The target is the DUF6471 domain-containing protein from Paraburkholderia caribensis.

Target sequence: MTKTSSSGNSSEYELTARLLLKKQLLEHKITYKELSARLARKGIQESPRTIAQKLMRGRFQMAFFLQCMRAIGVEKVTLQCVPIEEEEDGELVENQ

Starting nanobody binder, numbered sequentially along its chain: EVQLVESGGGLVQAGGSLRLSCVASGITSSKYFLAWYRQPPGNERDWVATILRRIPIYADSVKGRFTVSRDNAKNTLYLQMNSLEPEDTATYYCWDEFNKIWGQGTLVTVSS

Computed backbone of the complex, before any changes:
């Protein structure tokens, strides 16, 4: 079974990863251009367009995430991971 | 053309609650990305919350007090604000990341 078609429907994991990185950029008011510049100063070549594409897909490596955190000055981050589904898949939220 | 209209702002005492709405019109695709920002008097516009599909994410300053949600049938983004504090006083804006469009804003004033 292959899930490499990548046509439009990002998995919940990819969406969560995308939002986790985007949250840090939004909190620190860092644009993709500024992030690109900061990464370049640390020897990491990522264009603003490539950064935007990585965020749109949510498939960037964890190492890239850590490079971004160092570039914006974040030493510790709390991650809101995908919820654990052991608690009843059909009854996680009462409101629909 | 996409238009965003916020509503629900007003004057509320500290500890109170408000629910903001942002109605998006002219959207013909499920690829819109709506978010809430706020601009305190005399300050820059700050990000508040974003929801993508059904996954919300919040600025640390509002986490646990604010809840973002949306109703795709009505193309409406909501912001439920609880335990409001005077520092939450701001004009709240809806933002469409895909179309790069701001709404007109709705003023929230939290008095002590």
């Amino acid at each position: 079974m292959t899930k490499t078609s990548s046509s439009g429907n990002s998995s919940e994991y990819e969406l969560t990863a995308r939002l986790l990185l985007k949250k840090q950029l939004l909190e620190h008011k860092i644009t993709y251009k500024e992030l690109s510049a900061r990464l370049a100063r640390k020897g990491i070549q990522e264009s603003p367009r490539t950064i935007a594409q990585k965020l749109m897909r949510g498939r960037f490596q964890m190492a890239f995430f850590l490079q971004c955190m160092r570039a914006i000055g974040v030493e510790k981050v709390t991650l809101q991971c995908v919820p654990i589904e052991e608690e009843e898949d059909g009854e996680l939220v009462e409101n629909q | 053309e996409v238009q965003l209209v916020e509503s629900g702002g007003g004057l509320v005492q500290a500890g109170g609650s408000l629910r903001l709405s942002c109605v998006a019109s002219g959207i013909t695709s499920s690829k819109y990305f709506l978010a809430w920002y706020r601009q305190p008097p005399g300050n820059e516009r700050d990000w508040v919350a974003t929801i993508l599909r059904r996954i919300p994410i919040y600025a640390d300053s509002v986490k646990g007090r604010f809840t973002v949600s949306r109703d795709n049938a009505k193309n409406t983004l909501y912001l439920q604000m609880n335990s409001l504090e005077p520092e939450d006083t701001a004009t709240y804006y809806c933002w469409d990341e895909f179309n790069k469009i701001w709404g007109q804003g709705t003023l929230v004033t939290v008095s002590s």

Every structure and binding outcome here comes from computation, not measurement.

Q: Does F33N+E97R tend to improve or spoil predicted binding to the target?

A: It tends to spoil it, so the starting design stays as the baseline. The binder's Phe33 lies against target Arg18, and its Glu97, in CDR3, forms a salt bridge with target Lys22. The mutant cannot be placed reliably. An arginine facing that lysine would plausibly be repelled, though the two mutations are not tested separately.

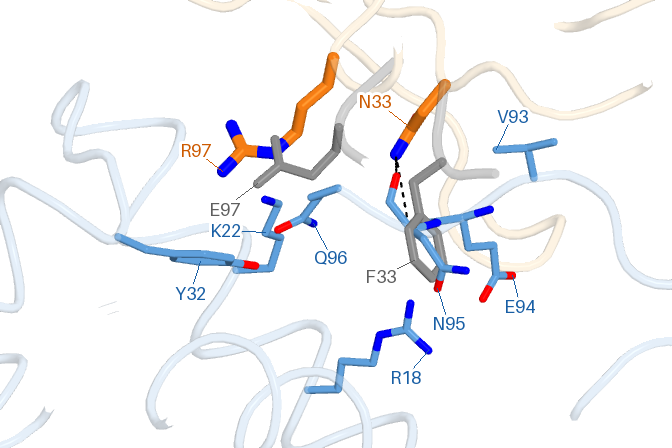
F33N+E97R near target Arg18 and Lys22, with old side chains in gray, new ones in orange and target residues in blue. In every panel, a dashed line is a polar contact in that particular model; some don't hold up in repeat predictions, and the text doesn't count them.

Q: Is L52I+I55M predicted to be affinity-enhancing, affinity-reducing or neutral?

A: Strongly affinity-reducing, and the baseline stands. The binder's Leu52 and Ile55, both in CDR2, cover the target's helical Leu15 and Leu19. Reshaping both side chains may disturb that hydrophobic fit, but there is no dependable model of the new complex to confirm it.

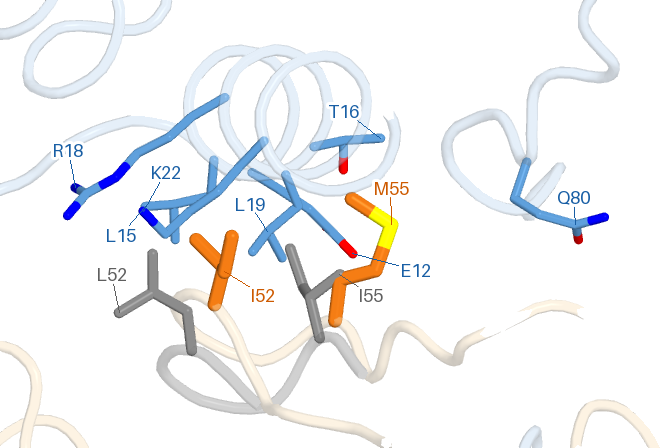
L52I+I55M laid onto the earlier design's pose, with target Glu12, Leu15, Arg18 and Leu19.

Q: Is predicted binding lower or higher after F33V+I55L?

A: Higher, and this design becomes the baseline. In the binder's CDR1, Val33 only grazes target Arg18 and Lys22, where phenylalanine rested on Arg18. Binder Leu55 keeps target Leu15 and Leu19 but gives up Glu12, while binder Asp60 settles against target Glu27. Leucine may suit the hydrophobic patch better, or a smaller residue may suit position 33; neither mutation can take the credit alone.

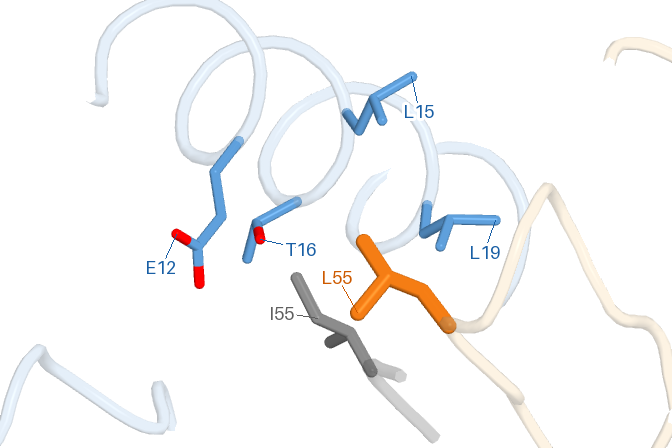
I55L with target Glu12, Leu15, Thr16 and Leu19.

Q: What happens to modelled affinity when L52D+R53L is introduced?

A: It holds steady, and the mutations are not kept. The binder shifts, and its Asp52 still touches target Leu15 and Leu19 while forming salt bridges with Arg18 and Lys22. Binder Leu53 meets target Leu15 as arginine did. The new charge pairs may roughly repay the cost of putting a carboxylate beside hydrophobic residues.

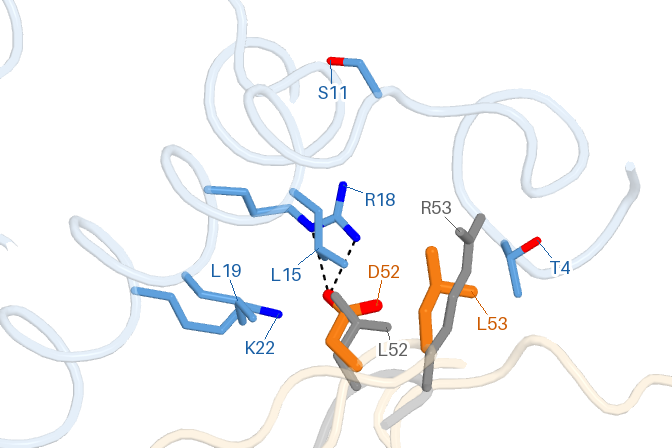
L52D+R53L with target Leu15, Arg18, Leu19 and Lys22.

Q: Is predicted binding preserved, improved or reduced following T50N+L52V?

A: Greatly reduced. In the baseline's CDR2, Thr50 brushes target Lys22 and Leu26, and Leu52 reaches target Leu15, Arg18 and Leu19. The mutant has no trustworthy placement. Valine may be too short to span that surface, or asparagine may fit poorly nearby.

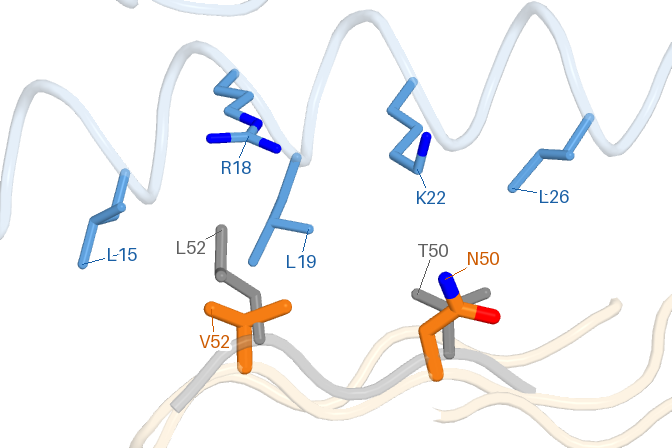
T50N+L52V laid onto the earlier design's pose, with target Leu15, Arg18, Leu19, Lys22 and Leu26.

Q: Should I expect L55V+I57L to leave binding intact, or change it?

A: Expect a large change for the worse. In the baseline, binder Leu55 covers target Leu15 and Leu19, and binder Ile57 covers target Leu19 and Lys23. Both replacements are hydrophobic, yet the model finds no convincing arrangement for the complex. Side-chain length and branching therefore seem to matter in this part of CDR2.

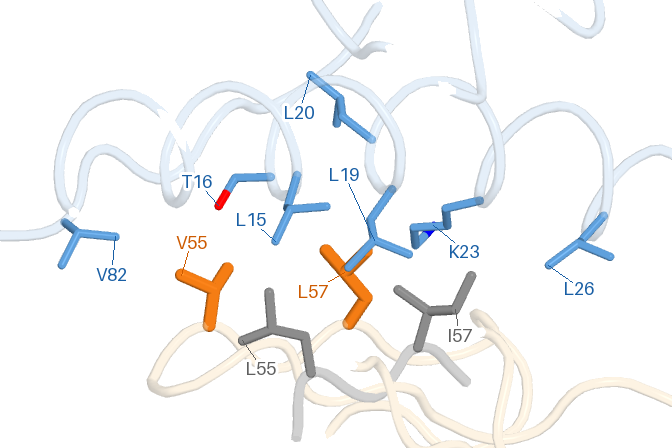
L55V+I57L with target Leu15, Leu19, Leu20 and Lys23.

Q: Does L52V+I57Y tend to improve or spoil computed binding?

A: It spoils it badly. The binder's Leu52 and Ile57 share target Leu19, and this design shortens one while giving the other a large ring with a polar tip. Either could upset the packing along the helix, but the mutant's position is too uncertain to tell.

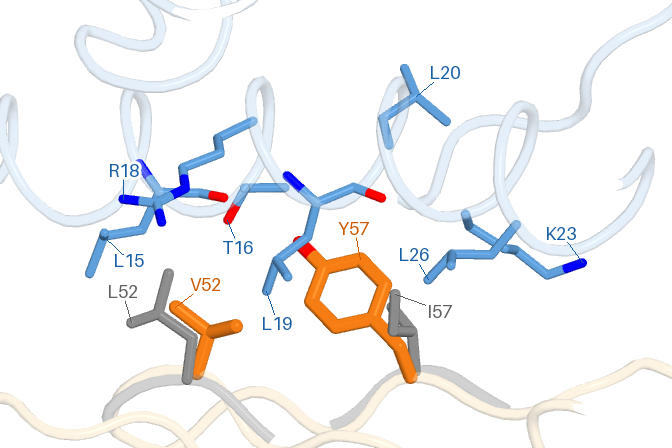
L52V+I57Y laid onto the earlier design's pose, with target Leu15, Arg18, Leu19 and Lys23.

Q: Would the predictions class T50A+R53S as affinity-enhancing, affinity-reducing or neutral?

A: Sharply affinity-reducing. Binder Thr50 lightly touches target Lys22 and Leu26, and binder Arg53 lies against target Leu15. With both trimmed, no reliable complex emerges. Arginine's long hydrocarbon stem may provide cover that serine cannot, although the loss of threonine could matter too.

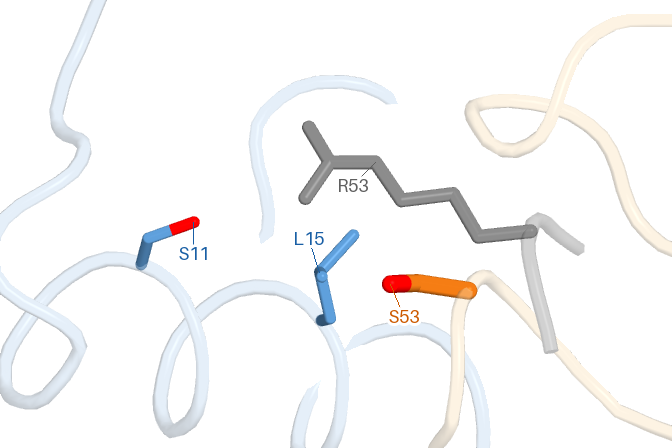
R53S with target Ser11 and Leu15.

Q: Is modelled binding lower or higher after L52I+I57D?

A: Much lower. The baseline's Leu52 meets target Leu15, Arg18 and Leu19, and its Ile57 meets target Leu19 and Lys23. Aspartate could in principle pair with that lysine, but it also replaces hydrophobic cover with a charge. That cost is a plausible but unconfirmed cause, since two residues change and the new contacts are uncertain.

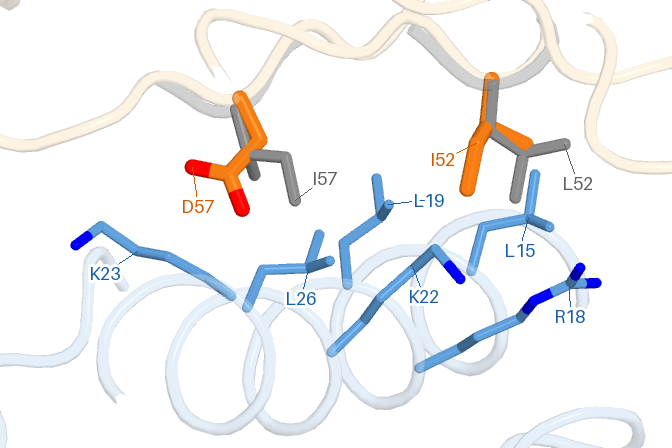
L52I+I57D laid onto the earlier design's pose, with target Leu15, Arg18, Leu19 and Lys23.

Q: What happens to predicted affinity with Y32T+L55V?

A: It falls. Binder position 32, in CDR1, makes no lasting contact as either tyrosine or threonine. Binder Val55 still meets target Leu15 and Leu19, but the nanobody shifts. The contacts do not explain the loss; looser packing by valine or altered support for CDR1 are both possible.

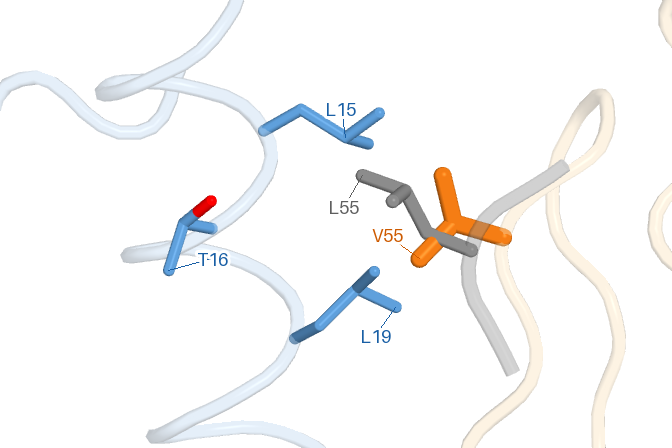
L55V with target Leu15, Thr16 and Leu19.

Q: Is computed binding preserved, improved or reduced following K31D+L55V?

A: Greatly reduced. Neither lysine nor aspartate at binder position 31, in CDR1, holds on to the target, and Val55 retains target Leu15 and Leu19, so again the contacts offer little explanation. Every design with L55V loses ground, which casts suspicion on valine, but each also carries another mutation.

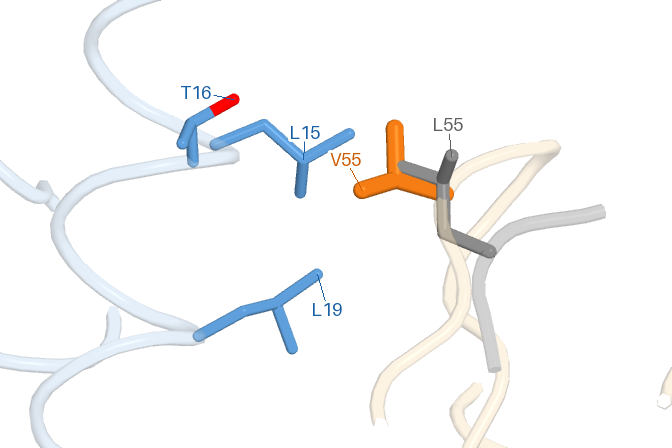
L55V beside target Leu15, Thr16 and Leu19.

Q: Should I expect V33E to leave binding intact, or change it?

A: Expect a change for the better, and V33E joins I55L in the baseline. Where valine scarcely reached target Arg18 and Lys22, binder Glu33 forms salt bridges with both and rests against Lys22. Binder Leu52 loses its contact with target Arg18. This single mutation earns the credit, probably because glutamate has both the reach and the charge to engage the basic pair.

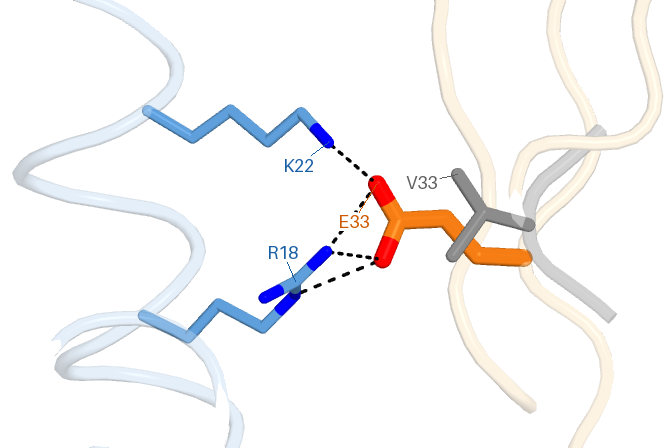
V33E with target Arg18 and Lys22.

Q: Does I57F tend to improve or spoil predicted binding?

A: It spoils it severely. Binder Phe57 keeps target Leu19 and Lys23 and adds Leu20 and Gln80, while binder Trp47 gains target Glu27. However, the binder's Leu55 comes off target Leu19, and its Asp60 no longer rests against target Glu27. The ring seems to win its extra surface at its neighbours' expense in this version of the loop.

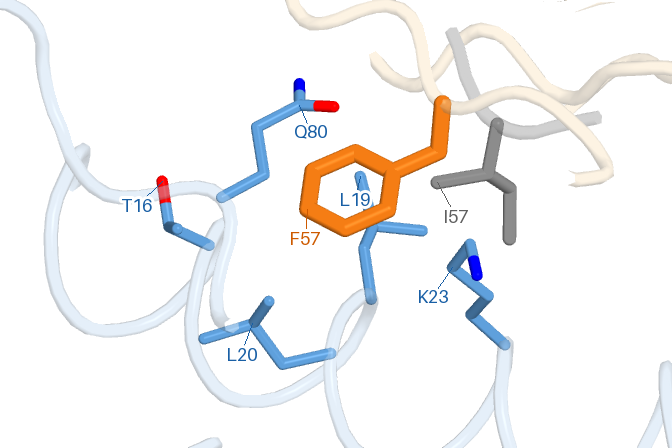
I57F with target Thr16, Leu19, Leu20, Lys23 and Gln80.

Q: Is I57F+F98E computed to be affinity-enhancing, affinity-reducing or neutral?

A: Strongly affinity-reducing. Binder Phe57 now touches target Thr16, Leu19, Leu20 and Gln80 but leaves Lys23, and CDR3 position 98 has no steady contact before or after. The binder's Pro56 gains a backbone hydrogen bond to target Gln80, and its Trp47 reaches target Glu27. Yet binder Leu55 and Asp60 again lose their packing against target Leu19 and Glu27 respectively, suggesting the same difficulty in accommodating the ring.

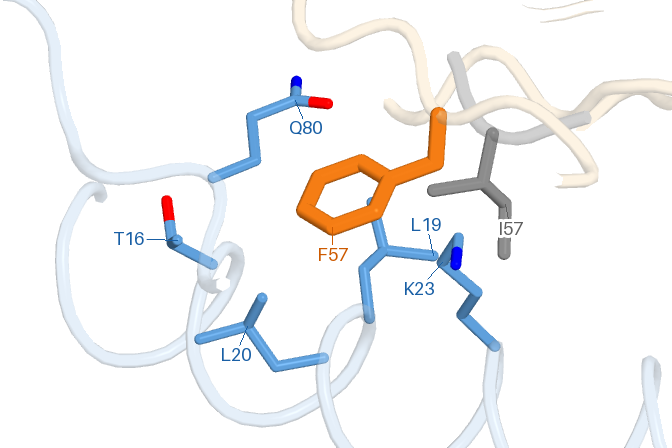
I57F beside target Thr16, Leu19, Leu20, Lys23 and Gln80.

Q: Is predicted binding lower or higher after L52Y?

A: Lower. Binder Tyr52 keeps leucine's contacts with target Leu15 and Leu19 and adds Arg18, so no lost contact accounts for the result. The bulky ring may fit less comfortably in a spot next to binder Glu33's salt bridges.

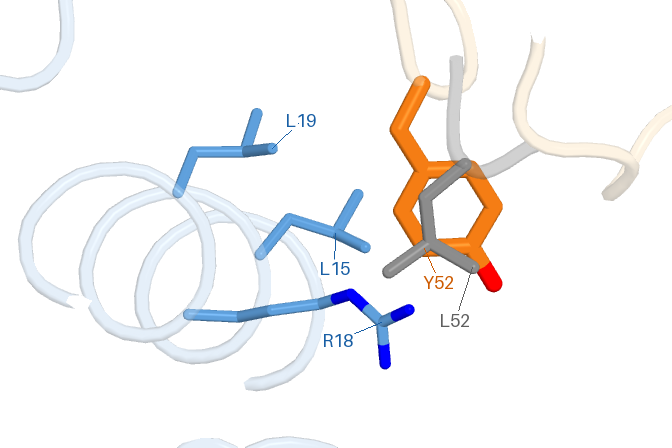
L52Y with target Leu15, Arg18 and Leu19.

Q: What happens to modelled affinity when P56K+I57F is introduced?

A: It rises, and both mutations enter the baseline. Binder Lys56 makes a backbone hydrogen bond to target Gln80, where the previous baseline's proline had no consistent partner, and binder Phe57 spans target Leu19, Leu20, Lys23 and Gln80. The nanobody repositions, and its Arg54 gains a salt bridge with target Glu12. Its Trp47 takes up packing against target Glu27 as its Asp60 gives that up.

I57F alone fares far worse on the same baseline, so P56K makes the difference, though it is not tested by itself. The hydrogen bond is unlikely to be the whole reason, since I57F+F98E has one too. Removing proline may free CDR2 to seat the ring while binder Leu55 stays on target Leu19.

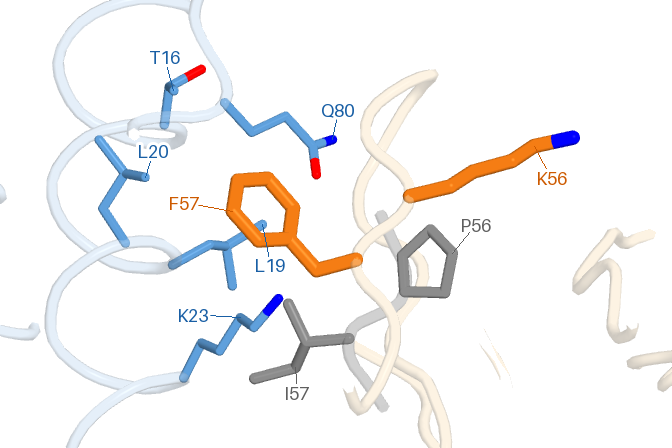
P56K+I57F with target Thr16, Leu19, Leu20, Lys23 and Gln80.

Q: Is predicted binding preserved, improved or reduced following L52W?

A: Greatly reduced. Binder Trp52 touches only target Leu15, where leucine also covers Leu19. The nanobody moves, its Leu55 leaves target Glu12, and its Tyr58 loses a backbone hydrogen bond to target Lys23. Together with L52Y, this suggests that position 52 has too little room for a large aromatic side chain.

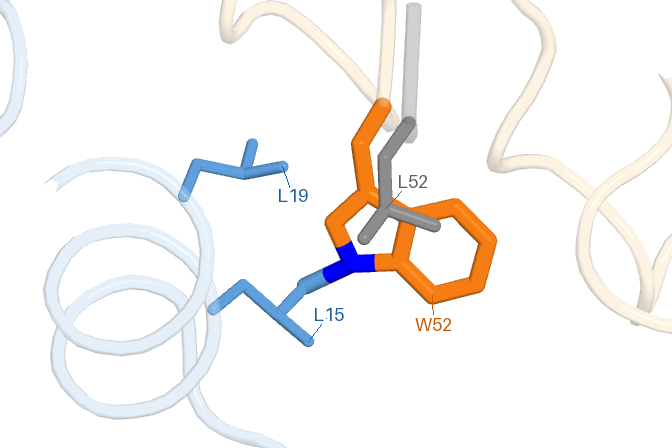
L52W with target Leu15 and Leu19.

Q: Should I expect L52I to leave binding intact, or change it?

A: Expect it to leave binding essentially intact, and the baseline keeps leucine. Binder Ile52 covers the same target Leu15 and Leu19, although binder Leu55 loses target Thr16 and Leu19. An aliphatic residue of equal size appears acceptable here. The earlier losses with L52I may thus owe more to I55M and I57D, but those designs have different baselines.

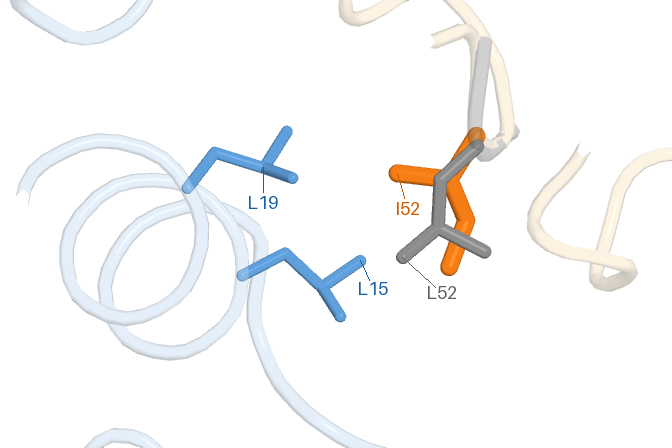
L52I with target Leu15 and Leu19.

Q: Does R54I tend to improve or spoil computed binding?

A: It spoils it badly, and the baseline stands. In CDR2, binder Arg54 lies against target Glu12 and Pro83 and forms a salt bridge with Glu12, whereas Ile54 touches only target Glu86. Binder Leu55 also comes away from target Glu12. Binder Arg53 picks up a salt bridge with that glutamate, but apparently cannot make up the loss. A long, positive side chain seems to suit this acidic edge better than a short hydrophobic one.

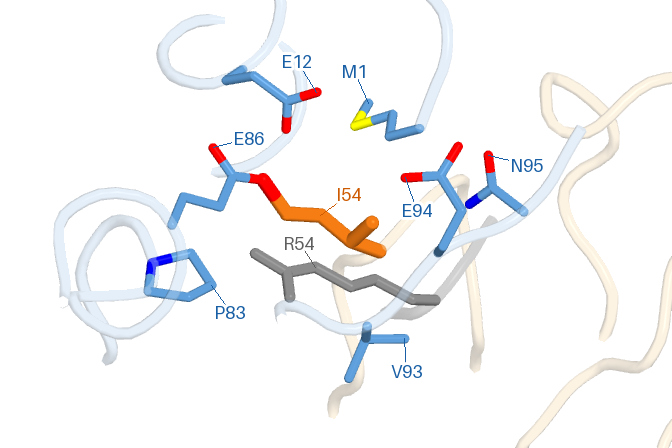
R54I with target Glu12, Pro83 and Glu86.

The best design overall carries F33E+I55L+P56K+I57F relative to the start. It is predicted to bind far better than the starting nanobody, and its interface is modelled with confidence.

Final sequence: EVQLVESGGGLVQAGGSLRLSCVASGITSSKYELAWYRQPPGNERDWVATILRRLKFYADSVKGRFTVSRDNAKNTLYLQMNSLEPEDTATYYCWDEFNKIWGQGTLVTVSS

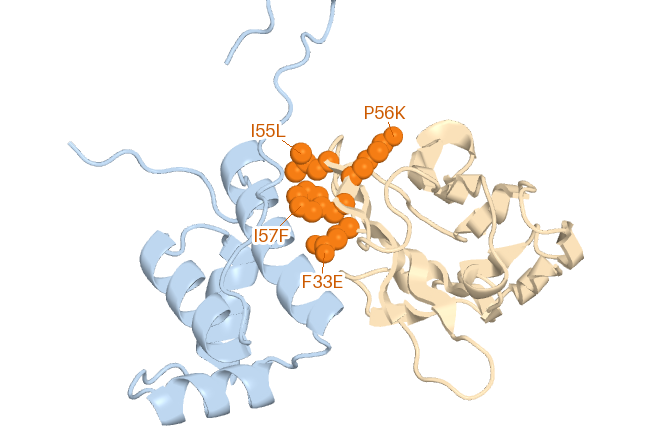
The whole final complex, with the target in pale blue, the binder in pale orange and the side chains that differ from the start as orange spheres.

The predictions favor a binder that covers the target's helical Leu15, Leu19 and Leu20 with well-fitted hydrophobic side chains from CDR2. That means leucine or isoleucine at binder position 52, leucine at 55, and phenylalanine at 57 provided that lysine replaces proline at 56.

Around that patch they favor complementary charges. Glutamates at binder positions 33 and 97 pair with target Arg18 and Lys22, and arginine at binder position 54 pairs with target Glu12. The binder's framework contributes too, though none of these designs varies it: Trp47 rests on target Lys23, Leu26 and Glu27, Glu44 and Asp46 pair with target Lys29, and Asp60 pairs with target Lys23.

In the binder, the predictions argue against large rings at 52, isoleucine at 54, and Phe57 beside Pro56. Valine at 52 or 55, aspartate at 57 and arginine at 97 also look unpromising, although each appears only alongside another mutation.